# Side-chain changes in a minibinder against an Acetobacter LprI-like protein

The surface covered by the binder is a helical face of the lysozyme inhibitor LprI-like N-terminal domain-containing protein from Acetobacter. It combines exposed acidic and basic side chains with patches of aliphatic and aromatic ones. The 80-residue minibinder lies across it using helix 2, helix 3 and a C-terminal loop. All structures and binding effects described here are computed, and none is measured.

Target sequence: MDAAGGVDPAMIECGGQELERRNADLNRAYKALSTKVVRGEVLAHLRTSERSWMKFRDDECDLIGAAYGDGSLTKILFQQCLIDATKTRTKTLENYLQQPDFSQP

Starting binder: DDDEDEENKKIIEKIIKEMEKDPVGKSGKRMKKIYLEAILELYKSKNFDEAKLKKILRLYKLYKKYVKNIEKQEGLEEEE

Each candidate is made from, and compared with, the best design so far, called the reference. Target residues are labelled as such, and all others belong to the binder.

## Helix 2 and the middle of helix 3

The first candidate, R30W in helix 2, is seemingly a weaker binder when modelled with the target. R30 forms a salt bridge with target D62 and lies against target F78, a pairing suited to arginine's charged tip and aliphatic stem. Tryptophan offers bulk without the charge, and no reliable binding arrangement emerges.

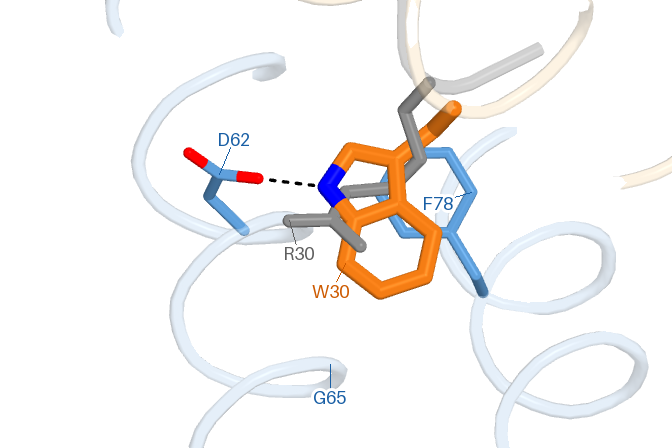
R30W beside target D62, G65 and F78, with the old side chain gray, the new one orange and target residues blue. Dashes in these pictures mark polar contacts in a single prediction; the text follows the consensus of the predictions, so the two can differ.

Following L42F, also in helix 2, predicted affinity decreases. L42 rests on target P9, whereas the phenylalanine variant cannot be placed with confidence. The rigid ring may fit this small nonpolar contact less well than leucine.

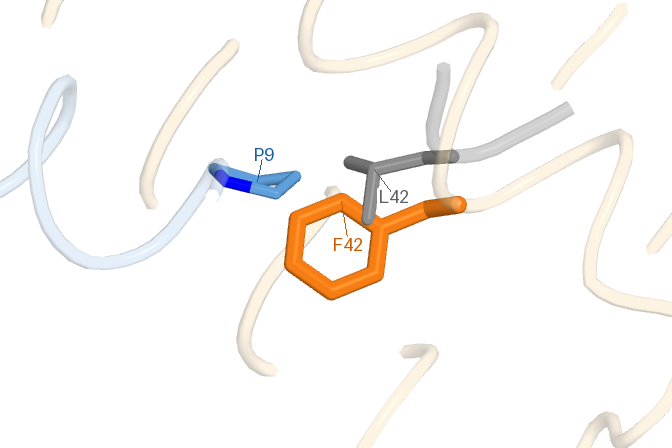
L42F next to target P9.

R30A probably makes a worse binder, according to the prediction. Alanine has neither the charge to pair with target D62 nor the reach to cover target F78, and the complex is uncertain. With both a large and a small replacement faring poorly, arginine's particular chemistry appears to matter.

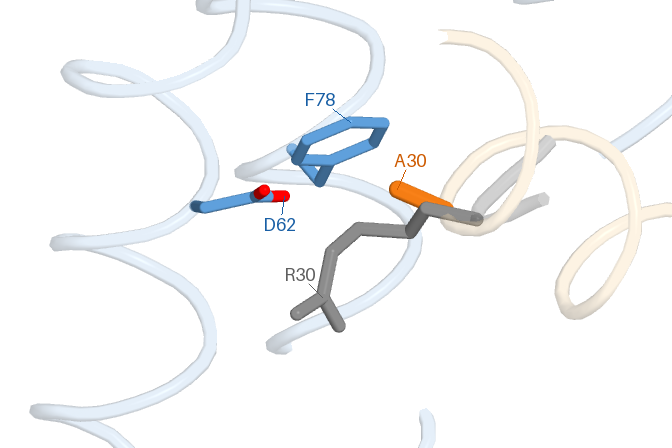
R30A near target D62 and F78, with the variant laid onto the earlier pose.

When helix 3 is modified through Y63M, predicted affinity falls. Y63 sits against target L19. Methionine retains hydrophobic character but lacks the ring and hydroxyl, and without a dependable model of the complex it is unclear which loss counts. The starting design remains the reference.

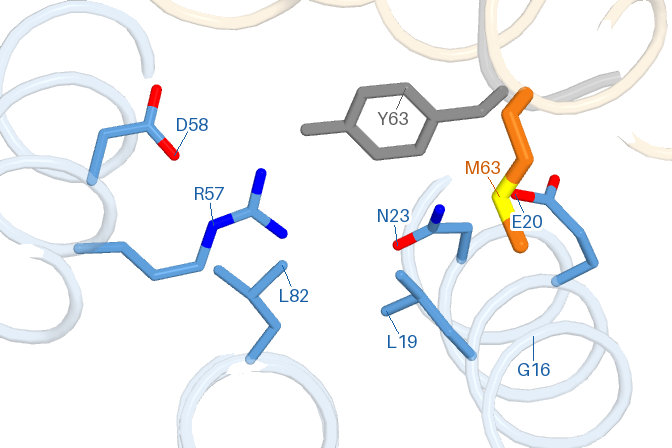
Y63M among target L19, E20 and N23, with the variant laid onto the earlier pose.

## The end of helix 3 and the adjoining loop

The candidate combining Y66N in helix 3 with Q73L in the loop is seemingly no different as a binder in the model. Y66 touches target N23 and M54, while N66 keeps the former and hydrogen-bonds to target E20. Leucine at 73 leans on target Y30, as glutamine does. The pair is not retained.

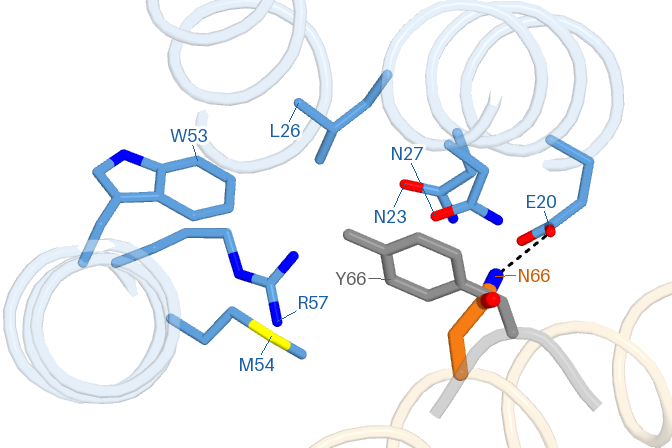
Y66N with target E20, N23, N27 and M54.

With Y66N alone, predicted affinity is maintained. The asparagine stays against target N23 and hydrogen-bonds to target E20 and N27, and I70 also reaches target N27. These polar contacts plausibly offset the lost packing on target M54. The similar outcomes with and without Q73L suggest that it has little effect, and the reference stands.

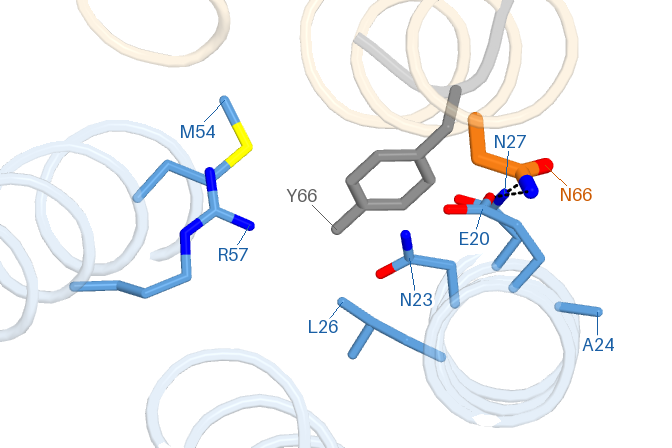
Y66N near target E20, N23, N27 and M54.

E74S, in the loop, is predicted to make a far better binder. E74 lies against target R51, whereas serine touches target E50 and forms a backbone-mediated hydrogen bond with target R51. A small, neutral residue may let the loop settle closer without bringing a negative charge near target E50. Helix 3 adjusts too: Y66 and I70 leave target M54, and Y66 gains contact with target A24 and N27, including a backbone hydrogen bond to the latter. This candidate becomes the reference.

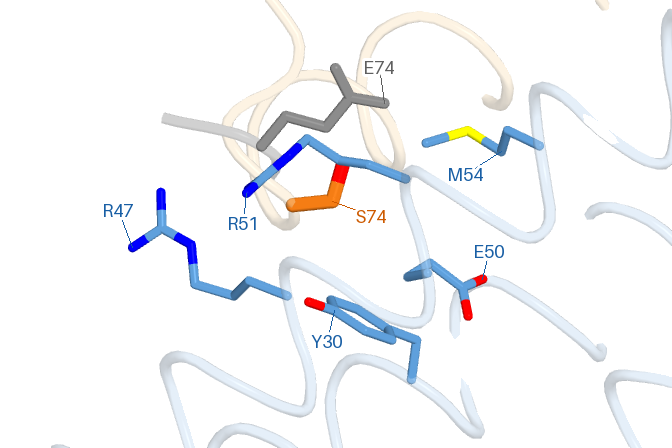
E74S beside target E50, R51 and M54.

On modification through Y63F, the binder's computed affinity falls. In the new reference, Y63 contacts target L19 and has a backbone-mediated hydrogen bond with target E20. Phenylalanine only grazes target E20, and the bond between Y66 and target N27 disappears. Since methionine also lacks the hydroxyl, that group may help seat helix 3, perhaps indirectly.

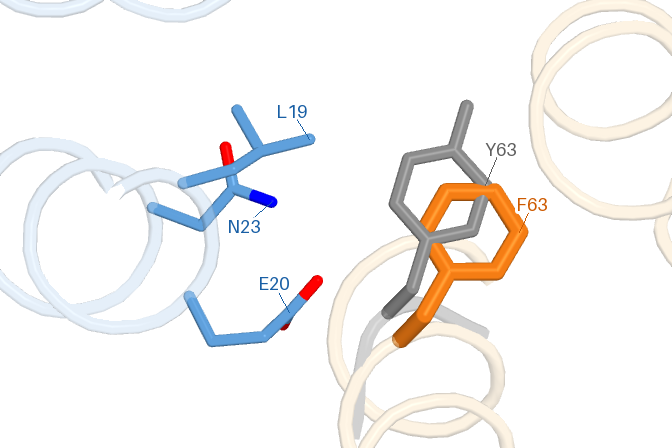
Y63F with target L19, E20 and N23.

The Y66N variant, now modelled on the E74S background, is seemingly a stronger binder. Tyrosine spreads over target E20, N23, A24 and N27. Asparagine retains the contact with target N23 and the backbone bond with target N27, and adds a hydrogen bond to target E20. I70 gains target L26 and M54 and its own backbone bond with target N27, although K52 loses its salt bridge to target E13. The compact amide may suit this polar stretch once the loop has moved, which would explain its earlier neutrality. Y66N joins E74S in the reference.

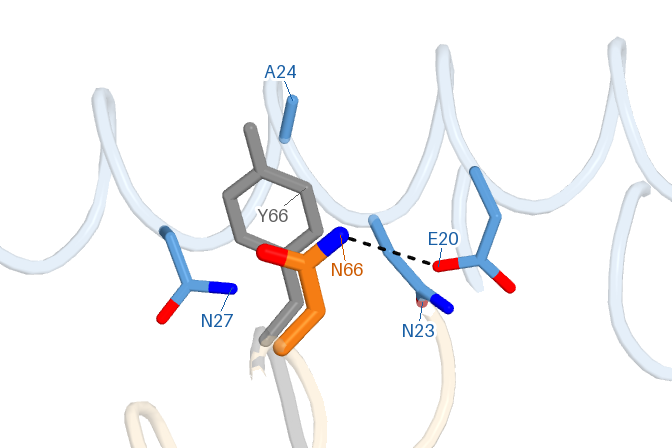
Y66N among target E20, N23, A24 and N27.

After Q73R in the loop, predicted affinity decreases. Both residues touch target Y30 and K31 and share a backbone bond with target R47, but arginine gives up glutamine's hydrogen bond to target N27. Y63 gains a backbone bond with target E20, yet the reference stays ahead. A long, positive side chain beside target K31 is a plausible cause.

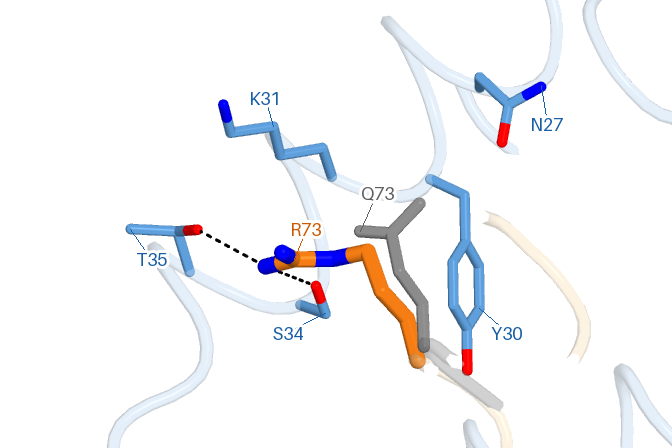
Q73R near target N27, Y30 and K31.

## The flanks of the helices and the C-terminal loop

E37D in helix 2, together with K52P in helix 3, probably gives a better binder by computation. The shorter aspartate preserves the salt bridge to target K75, and neither lysine nor proline at 52 has a lasting target contact. The binder shifts as a whole: S27 hydrogen-bonds to target D58, Y35 does so to target Q79, and R30 meets target G65, while M31 leaves target F78, Q79 and L82. Proline could restrain the start of helix 3, but the two changes cannot be credited separately. Both enter the reference.

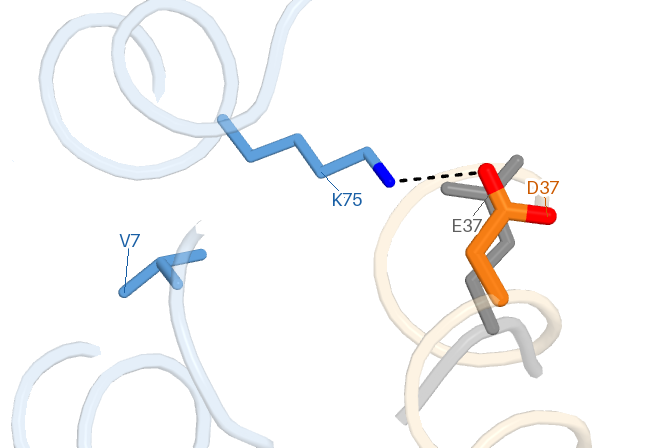
E37D beside target V7 and K75.

When the loop is modified through Q73F, predicted affinity falls. Q73 now lies against target L26, E50 and M54 and hydrogen-bonds to target E50. Phenylalanine instead meets target Y30, with a backbone bond to target R47, and the binder moves. M31 picks up target L19, F78 and Q79, but Y35 loses target Q79 and K26 loses a salt bridge to target D59. The ring may be too bulky for this seating of the loop.

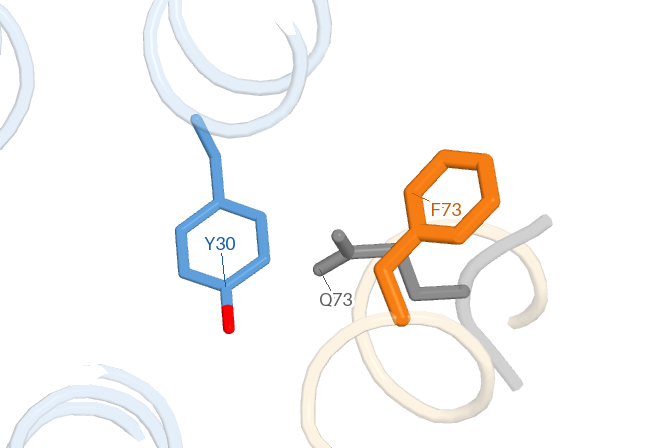
Q73F next to target Y30, with the old binder laid onto the new pose.

The E78G variant, altered further along the loop, is seemingly a weaker binder in the modelled complex. E78 only brushes target R51, and glycine makes no persistent contact. The binder nevertheless shifts, separating R30 from target G65 and Y35 from target Q79. M31 gains target L19 and F78, while K26 approaches the like charge of target K55. So small a local loss hardly explains this, though glycine's flexibility may contribute.

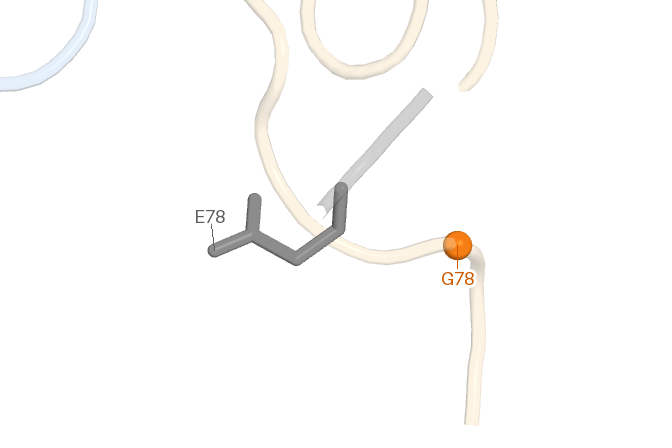
E78G, with the old binder laid onto the new pose and no target residue close enough to be drawn.

Following L42F in helix 2 of the current reference, predicted affinity decreases. This time the complex is defined, and phenylalanine rests on target P9 just as leucine does. The contacts reveal no cause, but the predictions prefer leucine in both backgrounds.

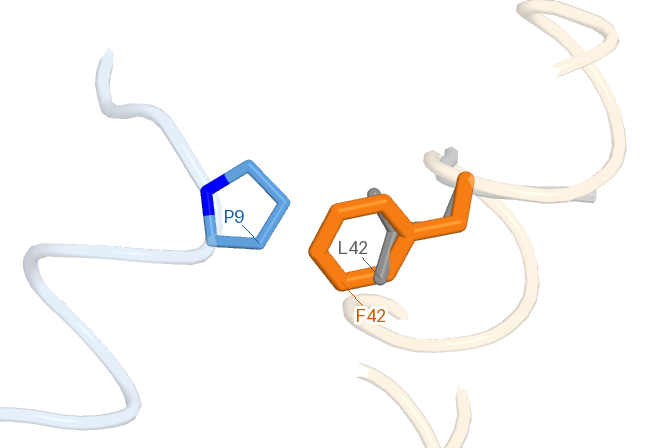
L42F against target P9.

The neighbouring change E41S is predicted to be roughly neutral. Glutamate lies on target P9, while serine merely skims target V7 and P9. The links from K26 to target D59 and from N69 to target N27 also lapse. None of these contacts seems decisive, and the reference is unchanged.

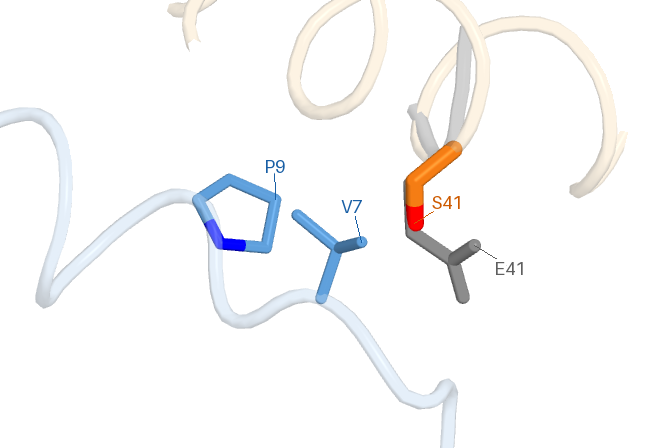
E41S near target V7 and P9.

With the loop modified through L76D, computed affinity holds steady. Leucine nestles among target Y30, R47, E50 and R51, whereas aspartate has no stable partner. I70 gains contact with target R57, but the hydrogen bonds from N69 to target N27 and from Q73 to target E50 are lost. The contacts do not explain why so much can go at so little cost. L76 stays in the reference.

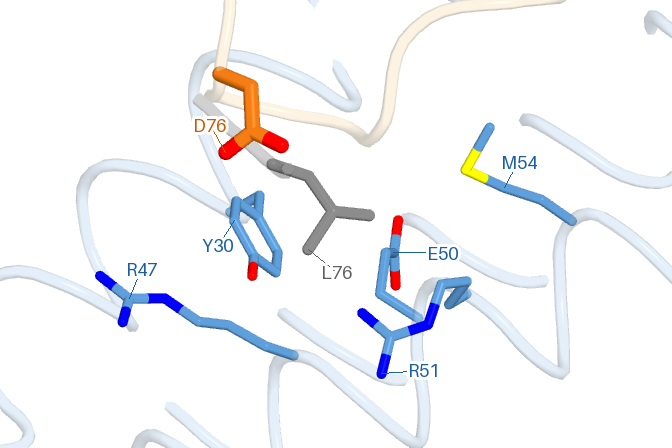
L76D among target Y30, R47, E50 and R51.

The Q73M variant, modelled with the target, is seemingly no different as a binder and is not kept. Methionine trades glutamine's contacts with target L26, E50 and M54, hydrogen bond included, for packing on target Y30. That bond therefore looks dispensable. Since leucine is also tolerated, while arginine and phenylalanine are not, moderate size and neutrality may matter more than polarity.

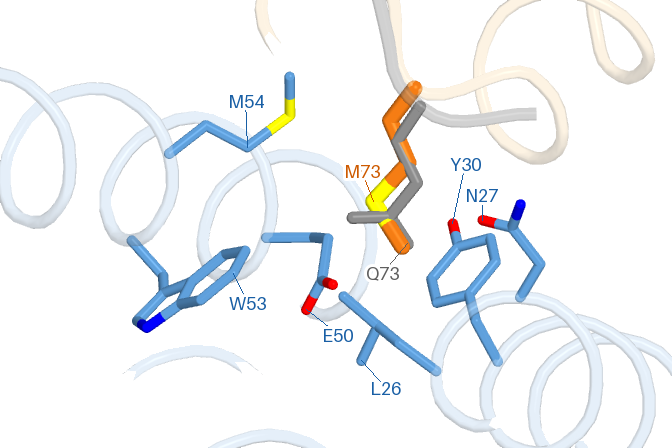
Q73M with target L26, Y30, E50 and M54.

After S27H in helix 2 and E79L in the loop, predicted affinity decreases. Histidine keeps serine's hydrogen bond to target D58 and adds contact with target M54, while leucine settles on target R51, which glutamate scarcely reaches. Elsewhere, K26 loses its salt bridge to target D59 and N69 its bond to target N27. The same losses accompany the neutral E41S, so they are an insufficient explanation, and neither change can be blamed alone.

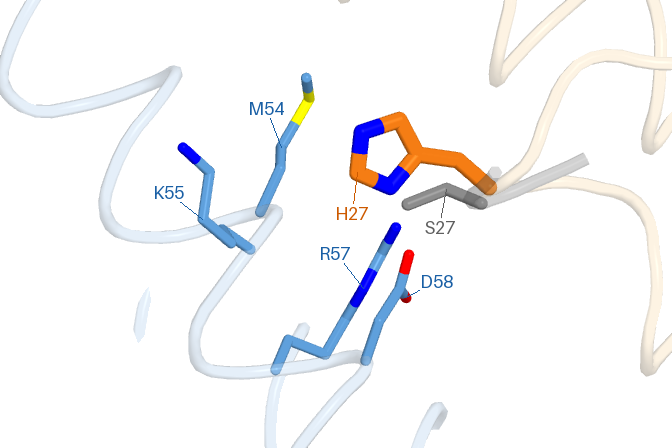
S27H near target M54, R57 and D58, with the old binder laid onto the new pose.

## The interface as a whole

The best design carries E37D, K52P, Y66N and E74S. Its interface is modelled with confidence, and it is predicted to bind far better than the starting design.

Final binder: DDDEDEENKKIIEKIIKEMEKDPVGKSGKRMKKIYLDAILELYKSKNFDEAPLKKILRLYKLYKKNVKNIEKQSGLEEEE

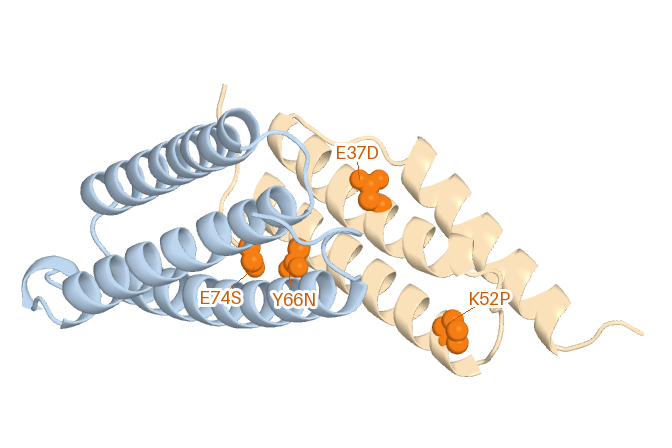
The final complex, with the target pale blue, the binder pale orange and the side chains that differ from the start as orange spheres.

On helix 2, the predictions favor arginine at 30, paired with target D62 and lying on target F78, and leucine at 42 against target P9. I34, Y35 and A38 cover target I12, an acid at 37 meets target K75, and S27 hydrogen-bonds to target D58. Of these supporting positions, none is tested alone.

On helix 3, R58 and K65 complement target E13 and E20 in the final model, with L59 and L62 supplying packing. The predictions favor tyrosine at 63, although it is not among the final direct contacts, and asparagine at 66 once serine occupies 74. That asparagine ends up bonded to the backbone of target G16 and resting on target L19.

In the loop, the largest predicted gain comes from a small, neutral residue at 74, which finally lies against target N27. Position 73 accepts uncharged side chains of moderate size, and positions 41 and 76 tolerate the replacements tried. The predictions argue against tryptophan or alanine at 30, phenylalanine at 42, methionine or phenylalanine at 63, arginine or phenylalanine at 73, glycine at 78, and S27H combined with E79L.